The surface covered by this binder was mostly helical, a stretch of leucine, isoleucine and aromatic side chains interspersed with acidic ones. It belongs to a MarR family transcriptional regulator from Erythrobacteraceae, and the sequence used may represent just one domain.

Target sequence: MSEPFGLPTGSLTVMALVEANPGSSQAALATQAGITGPSLVGILDELEKRGLVRRERSPTDRRRNMLVLTDEGKAMSERLFTAVDAIETPIREALGKEDYAQLIAALERAIAACVEGEDGR

Starting 65-residue minibinder: MSKSEKMKRLLSGFKETMKEIEEIEDEEERKAKSRLSMFLYGTLAKYILGSPKVAFFTLIDYLNQ

Folding the sequences together gives this model.
Amino acid sequence: MSEPFGLPTGSLTVMALVEANPGSSQAALATQAGITGPSLVGILDELEKRGLVRRERSPTDRRRNMLVLTDEGKAMSERLFTAVDAIETPIREALGKEDYAQLIAALERAIAACVEGEDGR
Amino acid sequence: MSKSEKMKRLLSGFKETMKEIEEIEDEEERKAKSRLSMFLYGTLAKYILGSPKVAFFTLIDYLNQ
Repeated sequence: MSEPFGLPTGSLTVMALVEANPGSSQAALATQAGITGPSLVGILDELEKRGLVRRERSPTDRRRNMLVLTDEGKAMSERLFTAVDAIETPIREALGKEDYAQLIAALERAIAACVEGEDGR
Repeated sequence: MSKSEKMKRLLSGFKETMKEIEEIEDEEERKAKSRLSMFLYGTLAKYILGSPKVAFFTLIDYLNQ
């Protein structure tokens, strides 16, 4: 099966999490991604093979390595996010800044009412 | 519900919605509804996950499954 970039399913999520959480362990990334450790290892191996992520010694604890995006990984991430941001552009332009902000706030309140009621509080 | 369970339900609904949109014959309607679906589900995911990039990349990953 051909993915847009020839990467395993879950690869974009993992890239975004590595970028957002520099220095995360593999265990932490698997938890954040909601996948098993073995699934994460497979994704990381492919991303590393493609030159999109690498391991780096922690600047604060040289006994451990941390995962980071390479320059190519960062470039790919930014290219994808630019395309995603374009999804919102016509909506923002049609509504204008104030109405768009009101729409987002209203949606967030509606979402909270429907979804967050199950947090046990 | 846990964050993981909320995302699982969201992603299932997203995929089903996008499948329905693919069946729309009118190209202009299909494009408009696809954009709105991405916007709405992306906003939901951003609320749950706290990161626009993680949210949208997760949606895209799920569609390519």

Every interface here was a computer model, and every effect on binding was predicted from those models rather than measured. The binder had three helices and met the target mainly through the second and third. A script chose the substitutions, and each candidate was compared with its parent sequence, the best design up to that point.

Pro52 to Lys, in the binder's third helix, increased predicted affinity. Proline had rested against the target's Phe81. Lysine kept that contact and added salt bridges to the target's Asp85 and Glu88, although the binder's Lys46 lost its own bridge to Glu88. Lysine probably suited the spot because its hydrocarbon stem can lie along an aromatic ring while its charged tip reaches nearby acids. This candidate became the parent sequence.

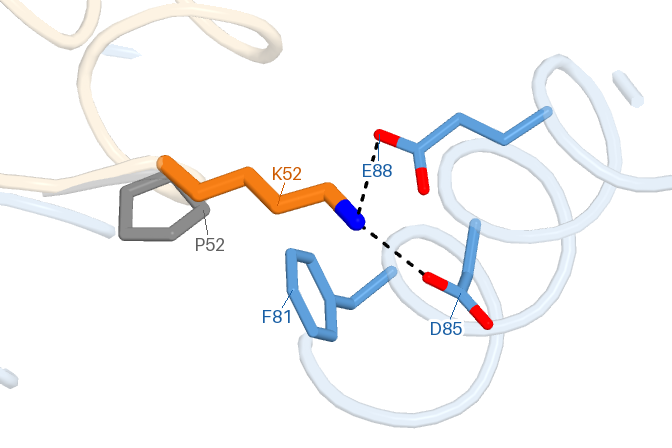
Pro52 to Lys, with the old side chain in gray, the new one in orange, and the target's Phe81, Asp85 and Glu88 in blue. Dashes in these pictures mark polar contacts in a single prediction; the text follows the consensus of the predictions, so the two can differ.

Lys8 to Gln, in the first helix, left predicted affinity about the same. Neither side chain made a lasting contact with the target. Elsewhere, the binder's Lys46 picked up a salt bridge to the target's Glu108 without evident benefit, and the parent was retained.

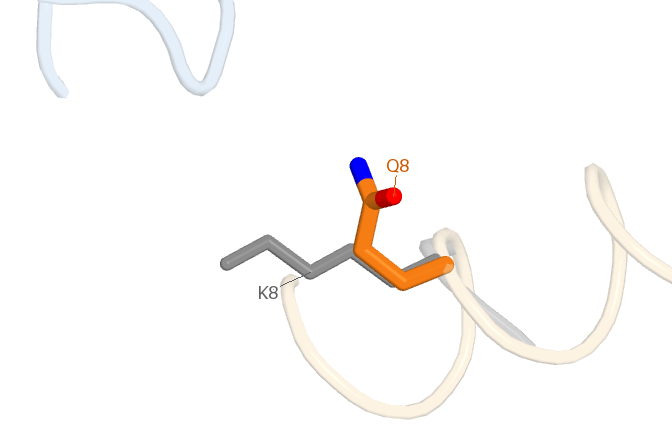
Lys8 to Gln, with no target residue near enough to be drawn.

In the second helix, Leu40 to Ile was predicted to be harmless, though no improvement. Leucine had touched the target's Leu107, whereas isoleucine, which branches closer to the backbone, found no steady partner. The binder's Asn64 meanwhile gained a contact with the target's Pro4. The contact made by Leu40 thus appeared dispensable, but the substitution was not kept.

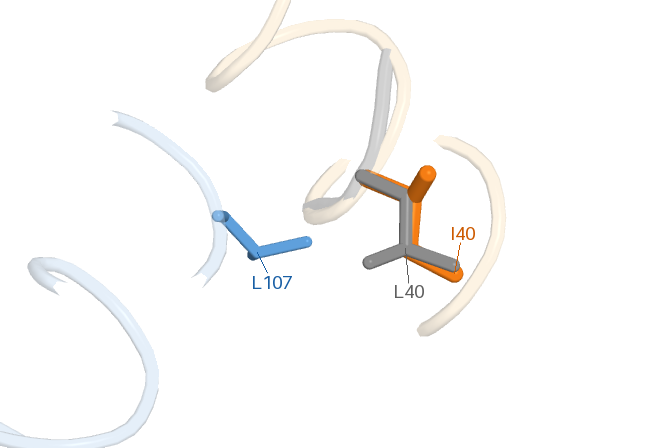
Leu40 to Ile beside the target's Leu107.

Lys52 to Leu came out far behind in the prediction. Leucine could not supply the charge that had paired with the target's Asp85 and Glu88, and the binder could no longer be placed reliably, so there were no new contacts to inspect. Lost charge was probably only part of the reason, since the original proline had also been neutral.

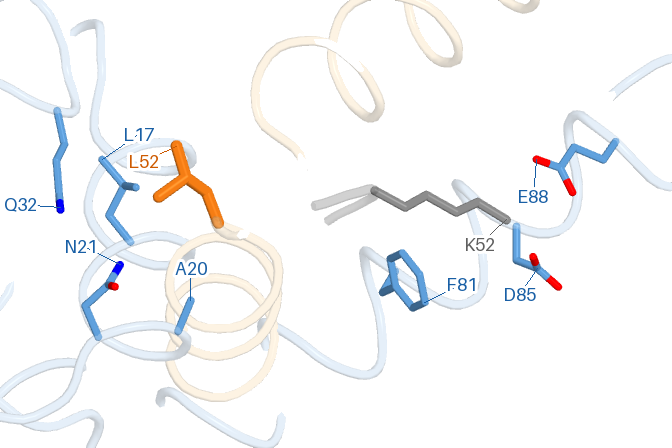
Lys52 to Leu, overlaid on the parent's pose, among target residues including Phe81, Asp85 and Glu88.

With Phe39 to Gln, in the second helix, predicted affinity decreased. The ring had sat in a largely hydrophobic pocket formed by the target's Glu88, Ile91, Tyr100, Leu103, Ile104 and Leu107. Glutamine still reached Ile91 and hydrogen-bonded to Tyr100, but that polar contact apparently could not repay the lost nonpolar burial.

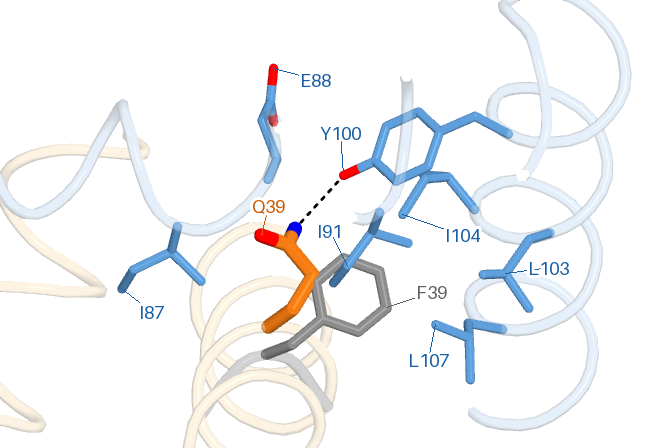
Phe39 to Gln, with target residues including Ile91, Tyr100, Leu103, Ile104 and Leu107.

Leu40 to Ala together with Lys53 to Ile was predicted to be very harmful. In the parent, Leu40 touched the target's Leu107, while Lys53, on the third helix, lay against the target's Ala16 and Phe81, formed a salt bridge with Glu19 and hydrogen-bonded to Ser77. The candidate had no dependable bound arrangement. Losing lysine's polar contacts was a plausible cause, but the pair did not separate the two effects.

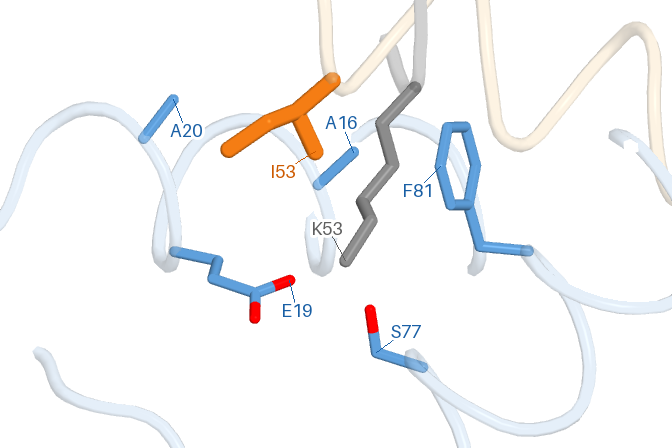
Lys53 to Ile, overlaid on the parent's pose, near the target's Ala16, Glu19, Ala20, Ser77 and Phe81.

Lys53 to Phe on its own sharply decreased predicted affinity. Again the model could not settle the binder on the target. A phenyl ring offers hydrophobic surface but cannot replace an amino group's bonds to the target's Glu19 and Ser77, which suggested that this site needed lysine's charged tip, its slim and flexible shape, or both.

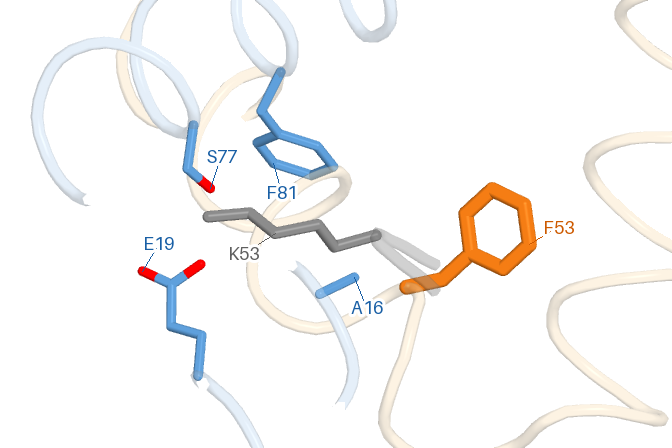
Lys53 to Phe, overlaid on the parent's pose, with the target's Ala16, Glu19, Ser77 and Phe81.

The candidate combining Arg35 to Pro and Phe39 to Gly, both in the second helix, fell far behind in the prediction. Arginine had hydrogen-bonded to the target's backbone at Ala86 and Ile87 and leaned on Ile87 and Pro90, whereas proline only grazed Ile87. Glycine all but vacated the Phe39 pocket, just brushing the target's Ile87 and Ile91. The binder's Thr43 gained a contact with the target's Ile104, and the binder's Phe56 lost one with Ile87. Both new residues also tend to destabilize helices, so either could have contributed.

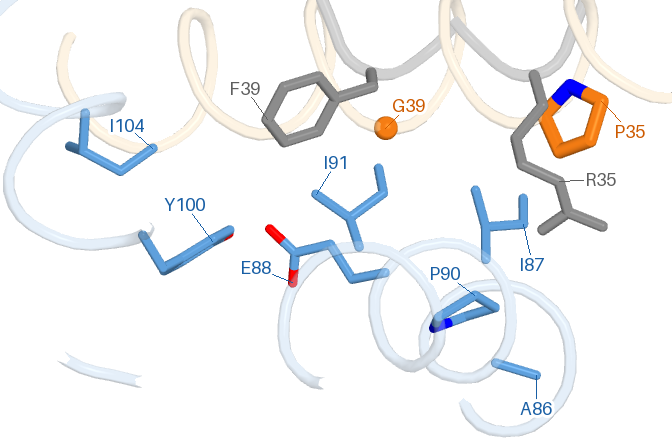
Arg35 to Pro and Phe39 to Gly, with target residues including Ala86, Ile87, Pro90, Ile91 and Tyr100.

Pairing Phe39 to Tyr with Asp61 to Met caused a large decrease in predicted affinity. Asp61, on the third helix, had nestled against the target's Gly10 and Leu12, accepting hydrogen bonds from the backbone of Leu12 and Thr13 and from the Thr13 side chain. A carboxylate suits such exposed amides at the start of a helix, and methionine cannot do the same job. Tyrosine, for its part, would bring a hydroxyl into a mostly greasy pocket. With no trustworthy placement of this candidate, the cause stayed unresolved.

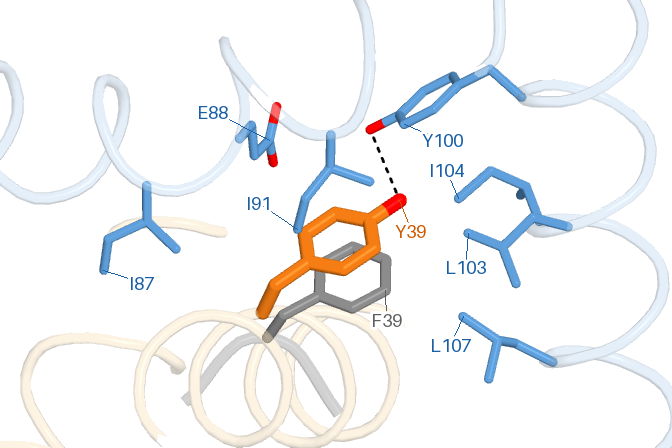
Phe39 to Tyr, with target residues including Ile91, Tyr100, Leu103 and Leu107.

Val54 to Met plus Phe57 to Ile, both in the third helix, was predicted to be strongly harmful. Methionine kept valine's contacts with the target's Ala16 and Leu17. Isoleucine held on to the target's Leu12 and Ala16 but fell short of Ser77, Leu80 and Phe81, which the ring had also covered. The binder's Lys52, Thr58 and Ile60 lost contacts with the target's Phe81, Thr13 and Leu12, respectively, while its Asn64 gained a backbone hydrogen bond to the target's Thr9. An underfilled site at position 57 may have unsettled the helix, though neither substitution was tested alone.

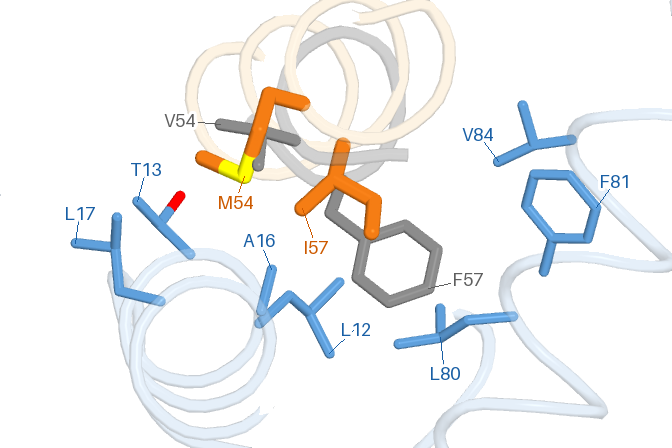
Val54 to Met and Phe57 to Ile, with target residues including Leu12, Ala16, Leu17, Leu80 and Phe81.

Lys52 to Glu lowered predicted affinity. Glutamate still lay against the target's Phe81, but the salt bridges were gone and its negative charge sat close to the target's Glu88. That fitted a preference for positive charge here, although it did not explain why leucine had fared worse still.

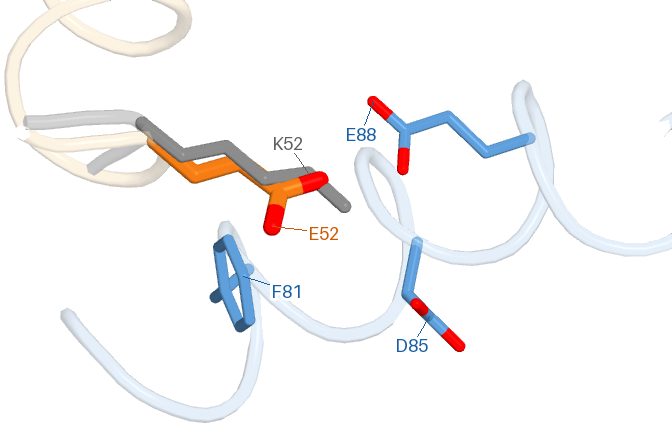
Lys52 to Glu near the target's Phe81, Asp85 and Glu88.

Phe56 to Tyr, in the third helix, came out ahead in the prediction. Phenylalanine had contacted the target's Val84 and Ile87; tyrosine stayed on Val84 and hydrogen-bonded to Glu88. The binder's Asn64 also gained a contact with the target's Pro4, and its Arg35 lost the bond to the target's Ala86 backbone. The hydroxyl likely helped by finding an acceptor at the edge of a hydrophobic patch. Tyr56 joined Lys52 in the parent sequence.

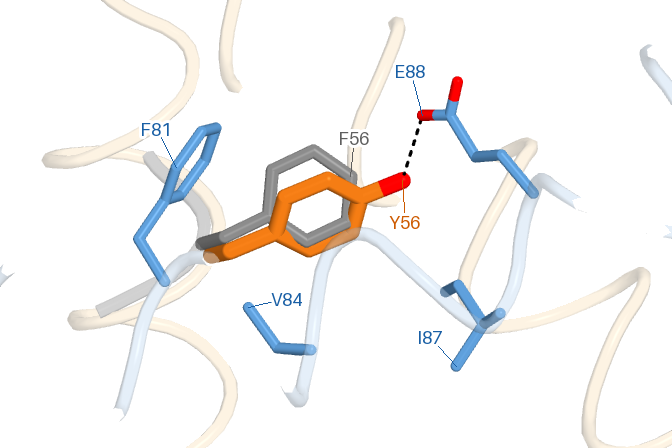
Phe56 to Tyr with the target's Phe81, Val84, Ile87 and Glu88.

Arg35 to Phe was predicted to be harmful. Arginine had still bonded to the backbone of the target's Ile87 and rested on Ile87 and Pro90, but phenylalanine merely skimmed Ile87. The rigid ring seemed unable to settle where the flexible chain had lain.

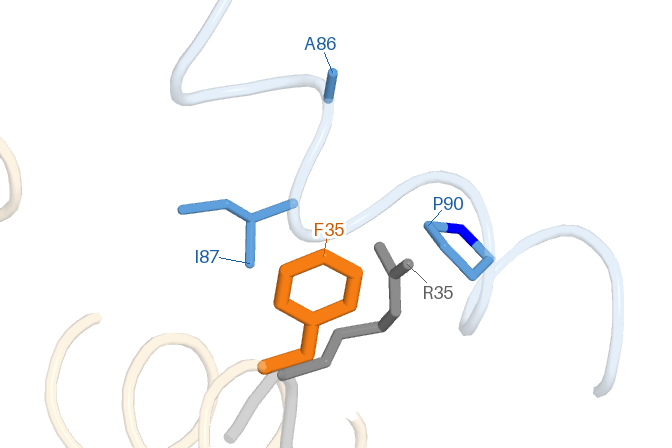
Arg35 to Phe beside the target's Ala86, Ile87 and Pro90.

When Arg35 to Asp was combined with Leu44 to Ala, also in the second helix, predicted affinity increased. Aspartate remained against the target's Ile87, without the backbone hydrogen bond or the Pro90 contact, and alanine touched the target's Ile111 as leucine had. These contacts did not explain the gain, and neither substitution could be credited separately. Both passed into the parent sequence.

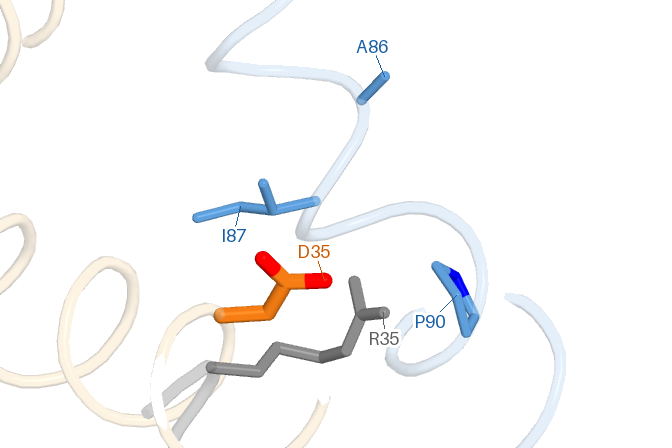
Arg35 to Asp beside the target's Ala86, Ile87 and Pro90.

Arg9 to Lys with Asp35 to Asn finished about level in the prediction. Position 9, in the first helix, had no stable target contact either way, and asparagine met the target's Ile87 just as aspartate did. The binder's Tyr47 added a contact with the target's Val115. Negative charge at position 35 therefore seemed unnecessary, and the parent stayed unchanged.

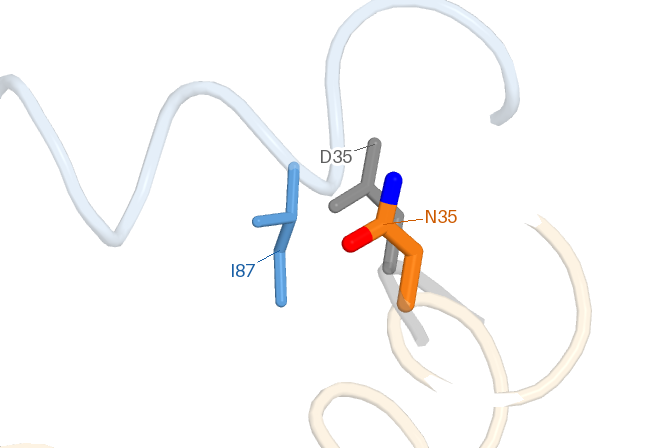
Asp35 to Asn next to the target's Ile87.

Lys8 to Gln, repeated on this newer parent, was again predicted to be neutral and was not adopted. Neither residue engaged the target consistently, which probably explained why the charge mattered so little.

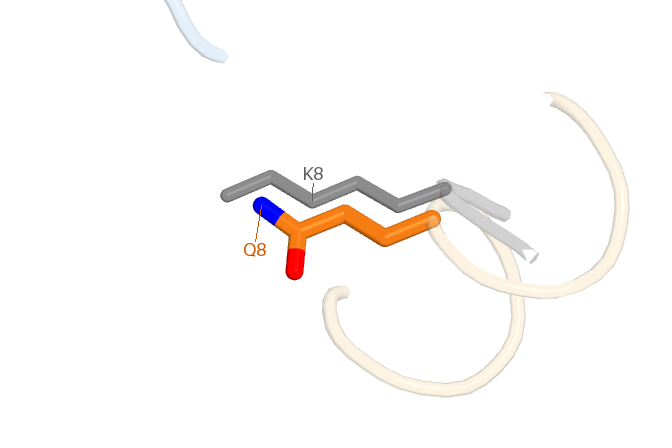
Lys8 to Gln, with no target residue within drawing distance.

Ser4 to Val, also in the first helix, made no appreciable difference to predicted affinity. Serine had no steady partner, and valine only brushed the target's Thr31 and Gly34, presumably too lightly to bury useful surface. Serine stayed.

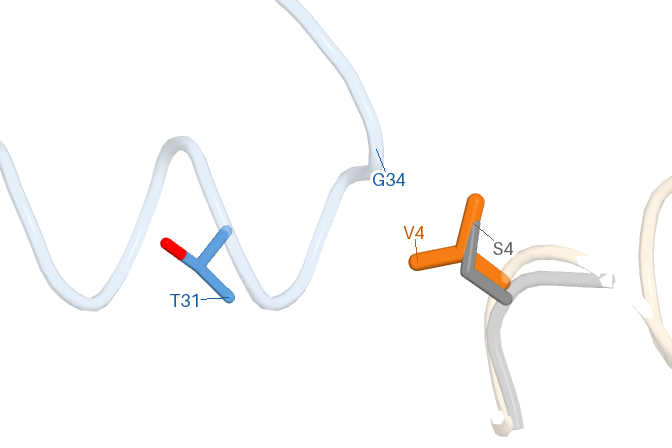
Ser4 to Val with the target's Thr31 and Gly34.

Arg9 to Met alongside Phe57 to Tyr came out behind in the prediction. Methionine made a glancing contact with the target's Val115, where arginine had no steady one. Tyrosine kept the ring against the target's Leu12, Ala16, Leu80 and Phe81 and added hydrogen bonds to Ser77 and the backbone of Ser77 and Phe81. However, the binder's Lys53, Tyr56 and Ile60 lost contacts with the target's Ser77, Ile87 and Val84, respectively, even as its Tyr47 gained the target's Glu108 and Val115. The new hydroxyl may have competed with Lys53 for Ser77, though the paired change left that uncertain.

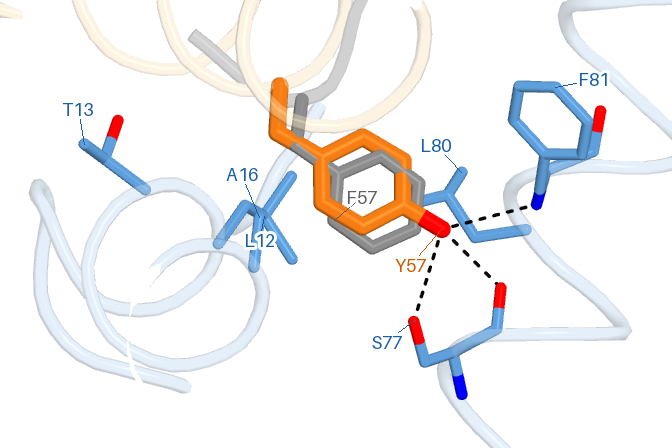
Phe57 to Tyr among the target's Leu12, Thr13, Ala16, Ser77, Leu80 and Phe81.

Tyr56 to Phe decreased predicted affinity. The ring kept its contact with the target's Val84 but lost Ile87 and the hydrogen bond to Glu88, and the binder's Ile60 came away from Val84. Adding and removing the hydroxyl had now given opposite outcomes, supporting the inference that its bond to Glu88 was useful.

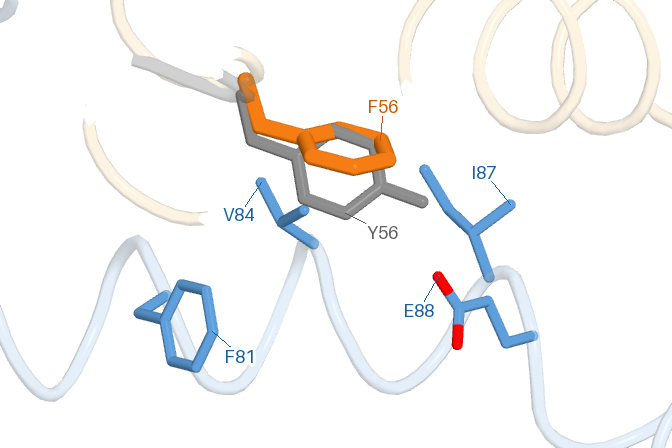
Tyr56 to Phe with the target's Phe81, Val84, Ile87 and Glu88.

The best design overall carried Arg35 to Asp, Leu44 to Ala, Pro52 to Lys and Phe56 to Tyr. It came out far ahead of the starting design in the prediction, with a confidently modelled interface.

Final sequence: MSKSEKMKRLLSGFKETMKEIEEIEDEEERKAKSDLSMFLYGTAAKYILGSKKVAYFTLIDYLNQ

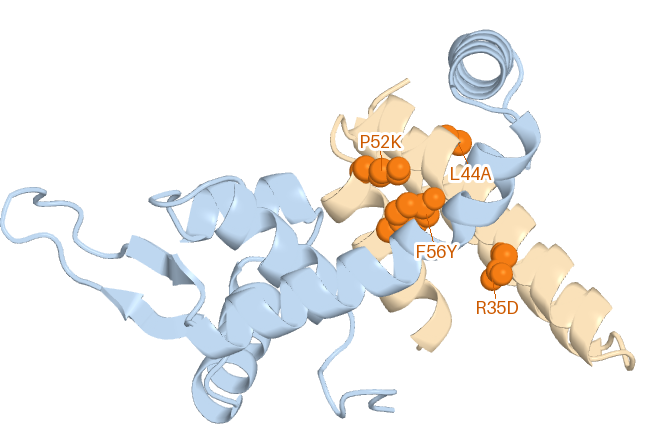
The whole final complex, with the target in pale blue, the binder in pale orange and the side chains that differ from the start as orange spheres.

For this target, the predictions favored hydrophobic rings flanked by well-matched polar groups. On the binder, that meant Phe39 in the pocket around the target's Ile91 and Tyr100, and Phe57 spanning the target's Leu12 and Phe81. Around them, the binder's Lys52 faced the target's Asp85 and Glu88, its Lys53 reached Glu19 and Ser77, and its Tyr56 offered a hydroxyl to Glu88. The binder's Asp61 also looked worth keeping against the target's backbone, although it, like Phe57, was only changed as part of a pair.

Binder positions 4, 8 and 9 appeared tolerant, position 40 accepted isoleucine, and position 35 did about equally well with aspartate or asparagine alongside Ala44. The predictions argued against leucine or glutamate at 52, hydrophobic replacements at 53, phenylalanine at 35 and removal of the hydroxyl at 56. They also disfavored every candidate that replaced Phe39 or Phe57, even when the replacement made new hydrogen bonds.